Editing a minibinder against L-rhamnose mutarotase

The target is L-rhamnose mutarotase from Pseudomonadota.

Target sequence: MKTFVRILDLKDDDRLIEEYKRHHKAVWPQVIQSLRKTGVIDMNIYAFGNRLVMLLATEDEYQPEDAFQQYLSFDPACVEWEEKMGQYQQPVPGAPPGAKWVSMECCFSLSDYQ

Starting binder sequence: MSLSEEEVEEVFKKFDKAFRLILKRNPDLSFEEFLEYAKAFFKIYLYAYYSGVLDDEEIDRMAEAALRFYLLRIFEYYEELKKEVEQ

Predicted complex (target, then binder):
Amino acid sequence: MKTFVRILDLKDDDRLIEEYKRHHKAVWPQVIQSLRKTGVIDMNIYAFGNRLVMLLATEDEYQPEDAFQQYLSFDPACVEWEEKMGQYQQPVPGAPPGAKWVSMECCFSLSDYQ
Amino acid sequence: MSLSEEEVEEVFKKFDKAFRLILKRNPDLSFEEFLEYAKAFFKIYLYAYYSGVLDDEEIDRMAEAALRFYLLRIFEYYEELKKEVEQ
Repeated sequence: MKTFVRILDLKDDDRLIEEYKRHHKAVWPQVIQSLRKTGVIDMNIYAFGNRLVMLLATEDEYQPEDAFQQYLSFDPACVEWEEKMGQYQQPVPGAPPGAKWVSMECCFSLSDYQ
Repeated sequence: MSLSEEEVEEVFKKFDKAFRLILKRNPDLSFEEFLEYAKAFFKIYLYAYYSGVLDDEEIDRMAEAALRFYLLRIFEYYEELKKEVEQ
């Protein structure tokens, strides 16, 4: 099992933030099924203001560099969903050009110490 | 306003695997259906690069304009991918 932490911002507008959260209370079944097909075991998205943090747990076979394109390819609903979500999202400051979700570096792990 | 030729090629590069997988799973996908995917990928690209600069209407207009302005190049890409996926 692999784990990832990713960040993304929403546009800083309270109405858009609430709409984004509302959409995630009933995510389209085709999106959920396609995420599972990429090797996602679990995904949690947390919000503080307009900042999102995703905790991602995956199978060992999950390919982080390919997963988004695989996800988009399984069902046209996934493309429609990502197009829709794009209306709410914006890059975090300092993200590489064209990045959506950006992976975070783990800079401290307590388990490295006794 | 429209995507530059360089930006259209960047979209092809960025989504190349997705396009290939879609064609492999849907060998009878028409060019019209391919254009629907292409427009959506142009919009996903534009949101990733121009969020906060362009609004939703501008992004939709730019993606639609790219389909019209680069129609021949998009068709060439579609034909290239179909040949390669069939091999």

No experiment stands behind these structures or binding outcomes; all are computed predictions.

The starting design is our first reference. In its second helix, Tyr47 rests against the target's Gly86 and Gln87. What does Tyr47→Asn do to binding?

Result: Predicted binding becomes stronger, and this mutant becomes the reference. Asn47 keeps only the Gly86 contact, while binder Lys14 gains a hydrogen bond to the target's Gly98 backbone and binder Ile44 leaves target Glu82. A smaller side chain may let the binder settle differently.

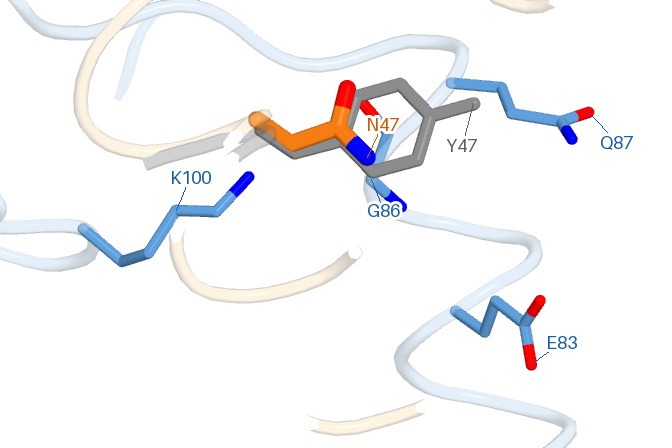
Tyr47→Asn, with the old side chain gray, the new one orange, and target residues including Gly86 and Gln87 blue. Each close-up shows one of several predicted models, with close polar atoms joined by dashes; some don't hold up in repeat predictions, and the text doesn't count them.

Binder Ala40 and Asn47 touch target Glu83 and Gly86 respectively, and loop residue Ser51 meets target Gln90 and hydrogen-bonds to the Gln89 backbone. Are Ala40→Phe, Asn47→Val and Ser51→Leu worth making together?

Result: Probably not; binding is predicted to fall sharply. No reliable bound arrangement emerges, so contacts cannot explain the loss.

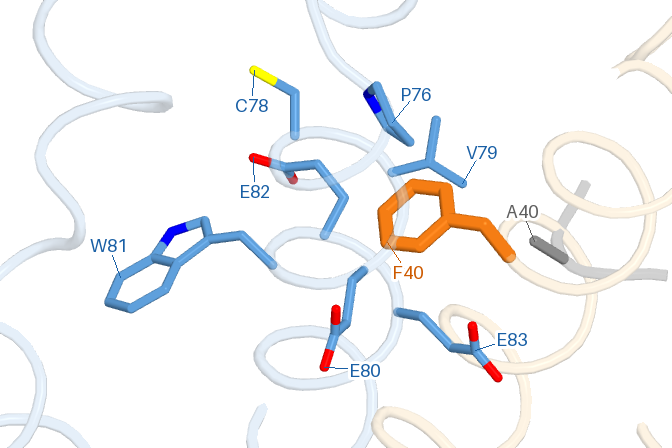
Ala40→Phe, overlaid on the reference pose near target Val79 and Glu83.

In the binder's first helix, Lys17 forms a salt bridge with target Asp66, Leu21 touches target Gln70 and Ser73, and Ile22 also meets Ser73. Is combining Lys17→Leu, Leu21→Ala and Ile22→Val an upgrade?

Result: No, it is a large predicted downgrade, and the binder cannot be placed with confidence. Removing a charge while trimming nonpolar side chains may loosen this helix's hold.

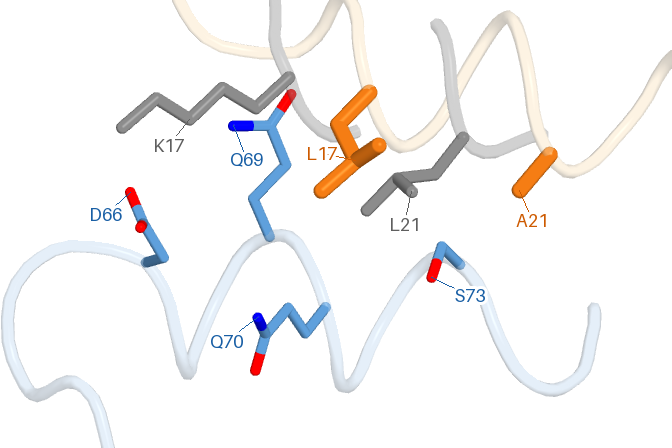
Lys17→Leu and Leu21→Ala beside target Asp66, Gln69, Gln70 and Ser73.

Ala48, in the binder's second helix, lies against Gly98 in a target loop. What consequence does Ala48→Ser have?

Result: Essentially none for predicted binding, so the reference stays. Serine keeps the contact, and its hydroxyl apparently adds little.

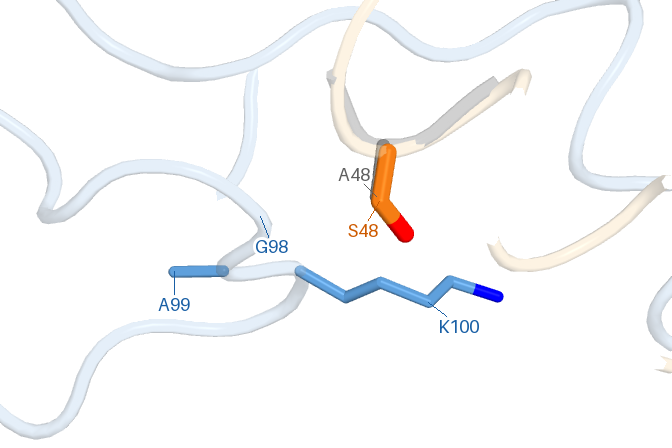
Ala48→Ser beside target Gly98, Ala99 and Lys100.

Binder Ala40 touches target Glu83, Ser51 meets target Gln89 and Gln90, and third-helix Asp56 touches target Gln87. Are Ala40→Leu, Ser51→Gly and Asp56→Asn worth it?

Result: Probably, yes. A large gain is predicted, and all three enter the reference. Leu40 reaches target Val79 as well as Glu83, the Gly51 backbone hydrogen-bonds to target Lys11, and Asn56 keeps Gln87. Binder Tyr37 also gains target Pro76, and Ile44 gains target Glu82 and Glu83. Fuller packing along the second helix may explain the gain, but no single edit can claim it.

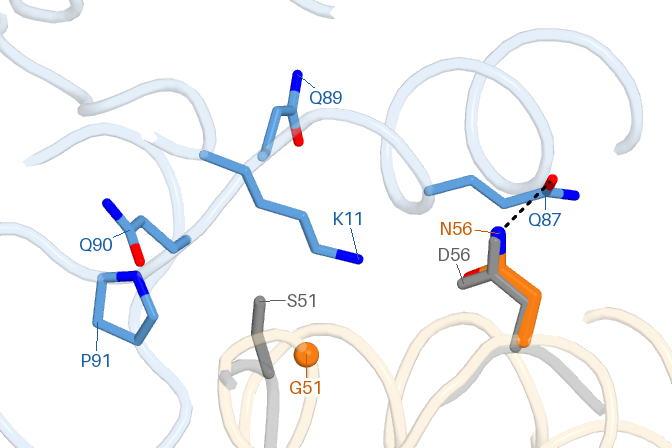
Ser51→Gly and Asp56→Asn near target Lys11, Gln87, Gln89 and Gln90.

Tyr37, in the binder's second helix, covers target Pro76 and Val79. Is Tyr37→Leu an upgrade?

Result: No, it is a predicted sideways move and is not kept. Leucine holds only Val79, while binder Phe15 gains target Phe68 and binder Leu21 loses target Gln70. The aromatic ring seems dispensable.

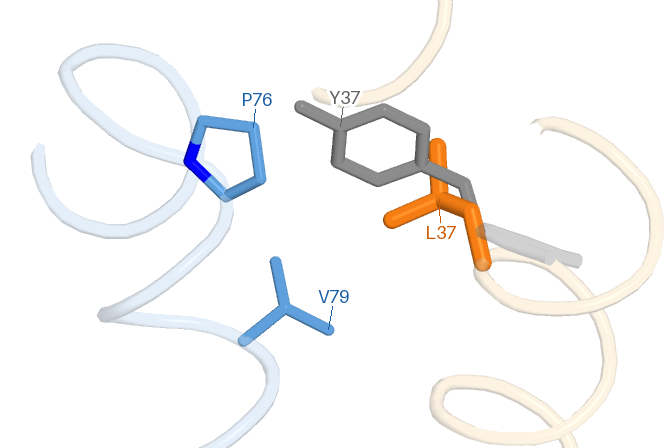
Tyr37→Leu beside target Pro76 and Val79.

Binder Leu21 lies across target Gln70 and Ser73. How does Leu21→Glu affect binding?

Result: Predicted binding becomes weaker, so leucine stays. Glu21 retains only Ser73. Despite new contacts nearby, binder Lys17 loses its salt bridge to target Asp66, and the backbones of binder Lys17 and Ala18 lose their hydrogen bonds to target Gln69. A charge here may displace the first helix.

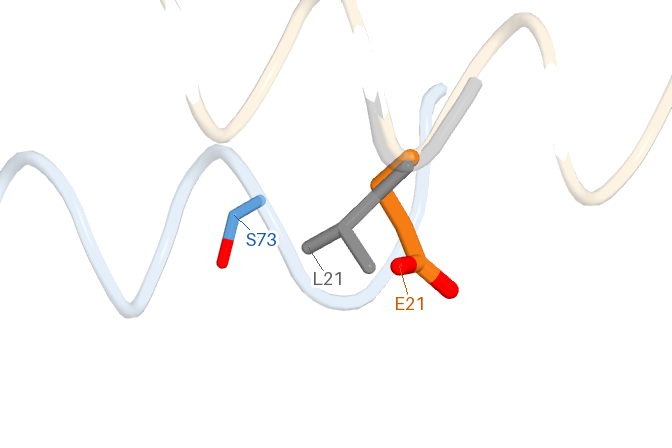
Leu21→Glu near target Ser73, with the old binder overlaid on the new pose.

Lys14, in the binder's first helix, hydrogen-bonds to the target's Gly98 backbone and, through its own backbone, to target Gln69. Is Lys14→Arg worth making?

Result: Not for binding; little change is expected, and the reference stands. Arginine keeps these bonds and leans on Gly98, suggesting that either long, positive side chain serves.

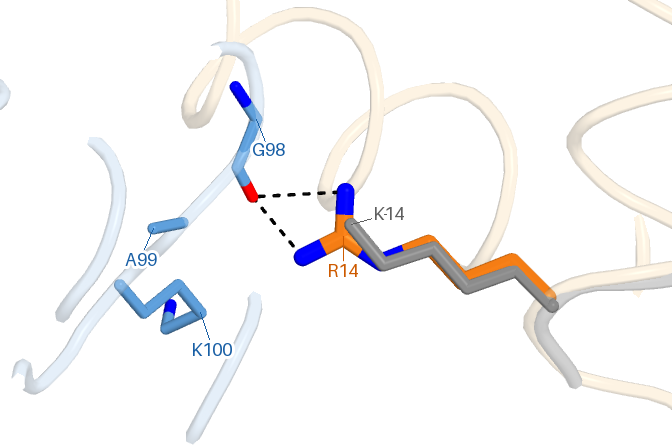
Lys14→Arg beside target Gly98, Ala99 and Lys100.

Binder Ile22 sits against target Ser73. Is Ile22→Gln an upgrade over the reference?

Result: No, it is a large predicted downgrade. Gln22 meets target Pro76 instead, and although the first helix gains other contacts, the Asp66 salt bridge and the bonds from binder Lys17 and Ala18 to Gln69 disappear again. Isoleucine's nonpolar shape may keep this helix aligned.

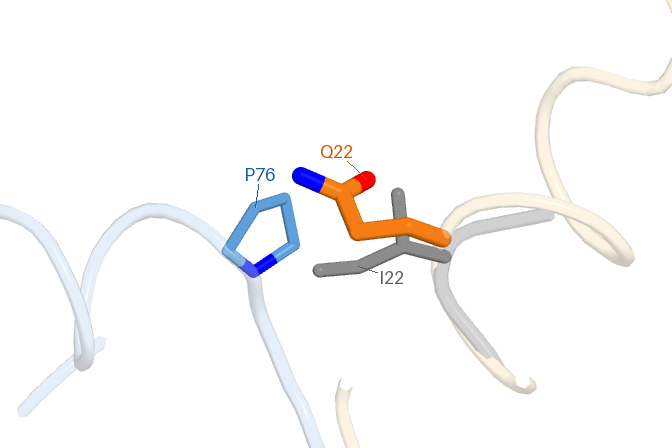
Ile22→Gln near target Pro76, with the old binder overlaid on the new pose.

Binder Ile22, Ala48 and Gly51 meet target Ser73, Gly98 and Lys11 respectively. What follows from Ile22→Met, Ala48→Leu and Gly51→Met together?

Result: Predicted binding becomes much weaker, and none is kept. Met22 only grazes target Pro76. Leu48 touches target Phe68 and bonds backbone to backbone with Gly98, while Met51 lies along target Gln89 to Pro91. These additions apparently cannot offset losing the same links to Asp66 and Gln69.

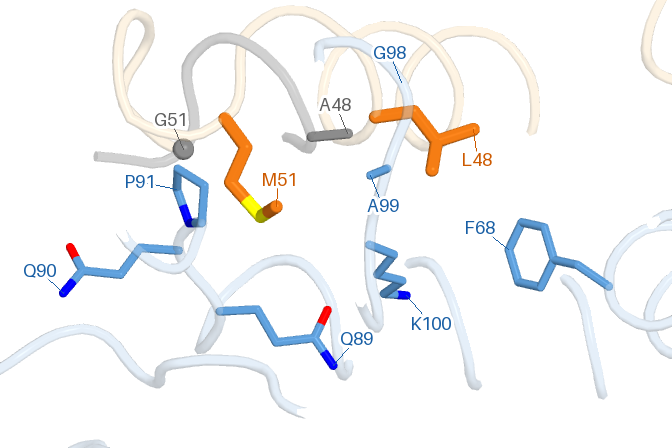
Ala48→Leu and Gly51→Met among target Phe68, Gln89, Gln90, Pro91 and Gly98.

Phe15, in the binder's first helix, presses against target Leu72. Is Phe15→Leu worthwhile?

Result: Not for binding; no real change is expected, so phenylalanine stays. Leucine just brushes target Gln69 and Leu72, yet may supply enough nonpolar bulk.

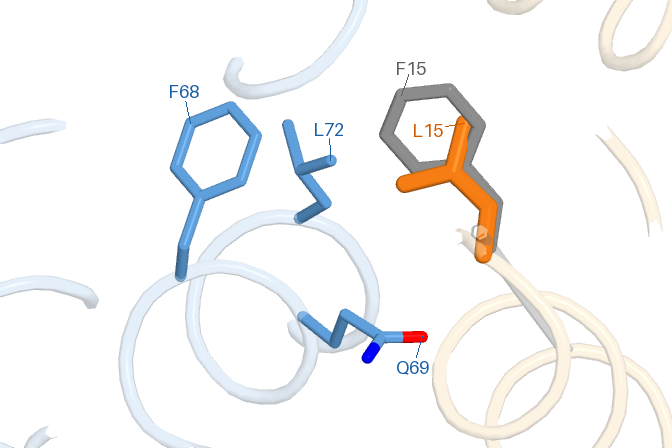
Phe15→Leu near target Phe68, Gln69 and Leu72.

Binder Lys14 bonds to target Gln69 and Gly98, Asn47 touches target Gly86, and Ala48 touches Gly98. Do Lys14→Arg, Asn47→Arg and Ala48→Ser make an upgrade?

Result: No, the prediction is a sideways move, leaving the reference in place. Arg14 keeps its bonds, Ser48 hydrogen-bonds to the Gly98 backbone, and Arg47 forms a salt bridge with target Glu83. However, binder Lys43 loses its own bridge to Glu83, and binder Asp60 comes near that like charge, so gains and losses may cancel.

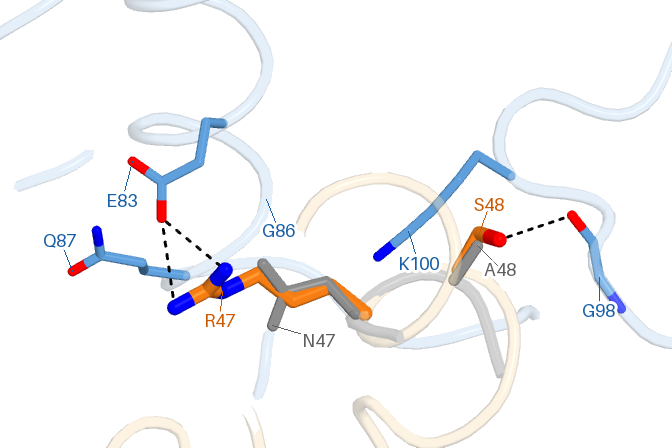
Ala48→Ser and Asn47→Arg near target Glu83, Gly86, Gln87 and Gly98.

Binder Lys14 bonds to target Gln69 and Gly98, while Lys17 and second-helix Lys43 pair with target Asp66 and Glu83. What do Lys14→Glu, Lys17→Tyr and Lys43→Pro do to binding?

Result: Predicted binding becomes far weaker, with no dependable model of the complex, and the mutant is dropped. Lost charge pairing and a helix-disrupting proline are both plausible causes.

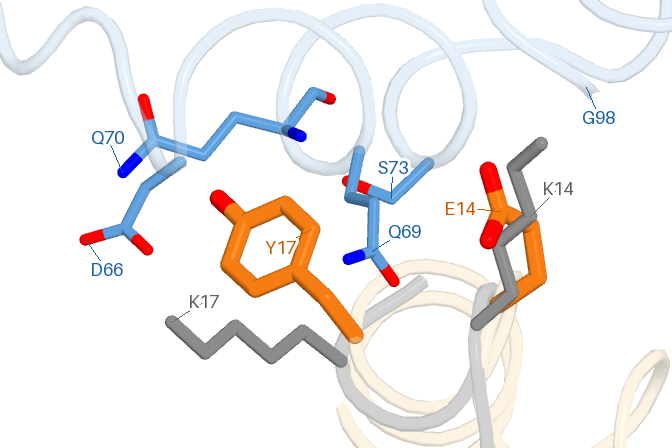
Lys17→Tyr and Lys14→Glu, overlaid on the reference pose near target Asp66, Gln69 and Gly98.

Return to binder Phe15, against target Leu72. Is Phe15→Ala worth it?

Result: Probably not; binding is predicted to fall, and the reference stays. Alanine makes no lasting target contact. Since leucine is tolerated, the position seems to need bulk more than aromaticity.

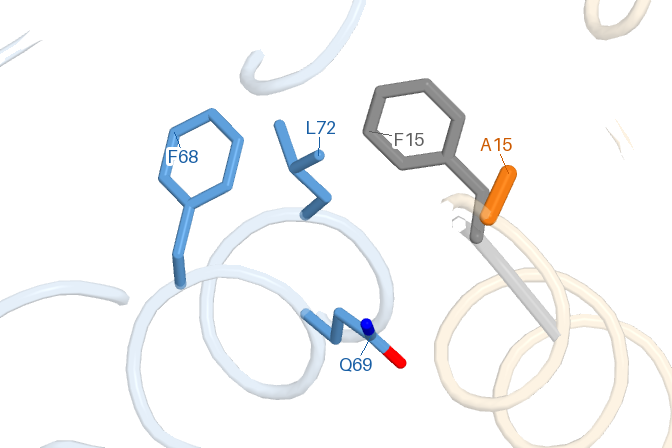
Phe15→Ala near target Phe68, Gln69 and Leu72.

The binder's first-helix Arg25 hydrogen-bonds to target Ser73 and touches Phe74. In its second helix, Ile44 meets target Glu82 and Glu83, and Tyr49 covers target Pro97 and Gly98. Are Arg25→His, Ile44→Val and Tyr49→Gln an upgrade on the reference?

Result: No, they are a steep predicted downgrade. His25 still bonds to Ser73 but loses that residue's backbone and Phe74. Val44 keeps its partners, and Gln49 trades packing for a hydrogen bond to the Gly98 backbone. Lost reach and ring packing may both matter, but these edits are not tested separately.

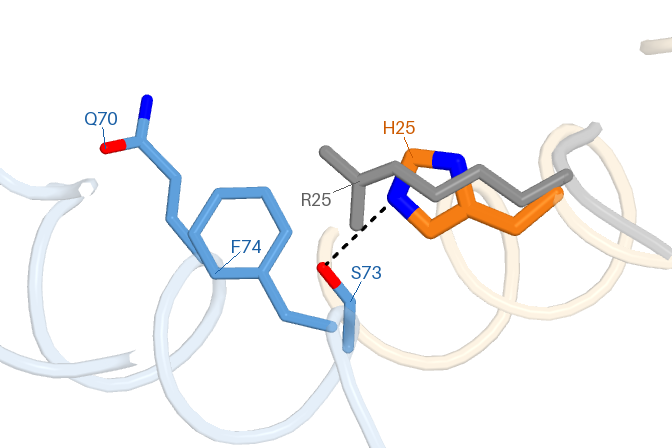
Arg25→His beside target Gln70, Ser73 and Phe74.

Consider binder Ile22 again, beside target Ser73. What consequence does Ile22→Thr have?

Result: Predicted binding becomes much weaker, so isoleucine stays. Threonine scarcely reaches Ser73, and binder Leu21 and Phe41 lose target Gln70 and Leu72 respectively. Threonine branches like isoleucine, so branching alone appears insufficient without the nonpolar bulk.

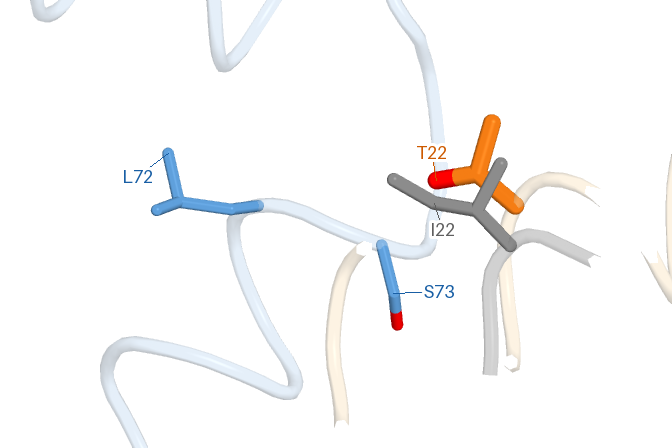
Ile22→Thr beside target Leu72 and Ser73.

Binder Ala48 rests on target Gly98. Is Ala48→Leu worth making alone?

Result: Not for binding; little change is expected, and alanine remains. Leucine touches target Lys100 instead, suggesting spare room here. The earlier mutant containing it therefore more likely suffers from one or both methionines.

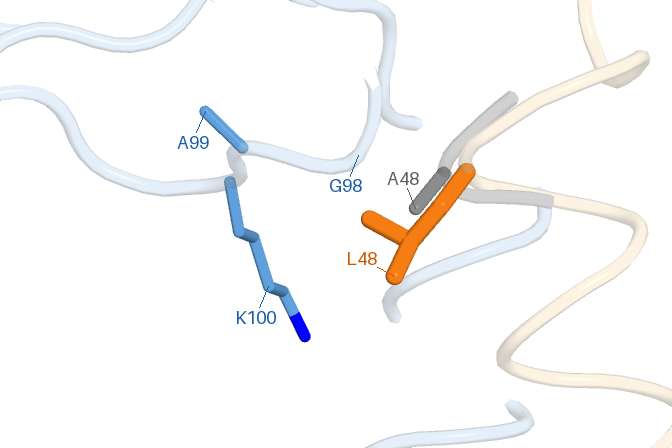
Ala48→Leu beside target Gly98, Ala99 and Lys100.

Binder Lys14 bonds to target Gln69 and Gly98, Tyr37 covers target Pro76 and Val79, and Leu40 touches target Val79 and Glu83. Is combining Lys14→Arg, Tyr37→Leu and Leu40→Lys an upgrade?

Result: No, it is a predicted downgrade. Arg14 keeps its bonds, Leu37 loses Pro76, and Lys40 touches Val79 and Glu83 without forming a salt bridge. The first two edits are each neutral alone, so suspicion falls on placing a charge beside nonpolar Val79, though a combined effect remains possible.

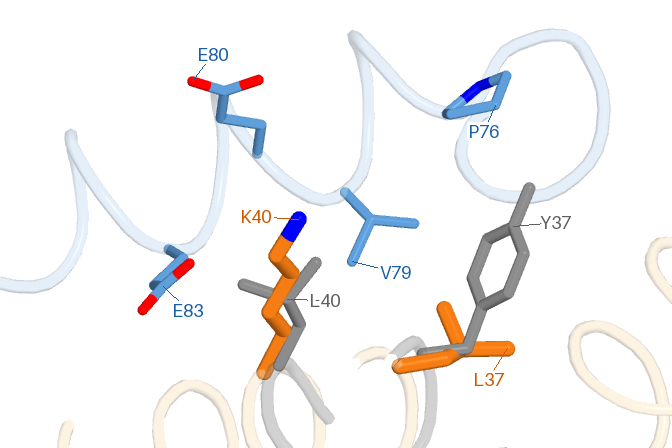
Leu40→Lys and Tyr37→Leu near target Pro76, Val79, Glu80 and Glu83.

The best design overall carries Tyr47→Asn, Ala40→Leu, Ser51→Gly and Asp56→Asn. It is predicted to bind far better than the start, with a confidently modelled interface.

Final binder sequence: MSLSEEEVEEVFKKFDKAFRLILKRNPDLSFEEFLEYAKLFFKIYLNAYYGGVLDNEEIDRMAEAALRFYLLRIFEYYEELKKEVEQ

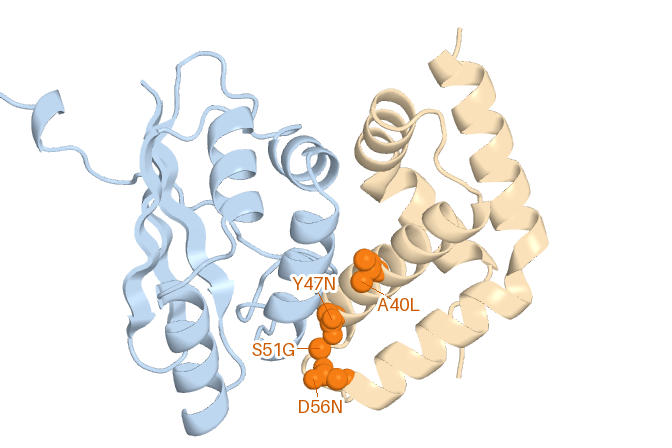
The final complex, with the target pale blue, the binder pale orange, and side chains that differ from the start as orange spheres.

What, then, does this target want? On the binder's first helix, the predictions favor nonpolar bulk against target Gln70, Leu72 and Ser73: phenylalanine or leucine at 15, leucine at 21 and especially isoleucine at 22. Around these, the best model has lysine at 14 reaching target Gly98 (arginine also serves), Lys17 paired with target Asp66, backbone hydrogen bonds to target Gln69, and Arg25 bonded to Ser73.

On the second helix, they favor nonpolar Leu40, Phe41 and Ile44 along target Leu72, Val79, Glu82 and Glu83, with Lys43 pairing with Glu83, Tyr49 covering target Pro97 and Gly98, and asparagine rather than tyrosine at 47. Leu40, Gly51 and Asn56 are supported only as a set. Binder positions 37 and 48 tolerate the single edits tried, without predicted gain.

The predictions argue against glutamate at binder position 21, polar side chains at 22, alanine at 15 and, less certainly, lysine at 40. They also disfavor new contacts that come at the expense of the first helix's hold on target Asp66 and Gln69.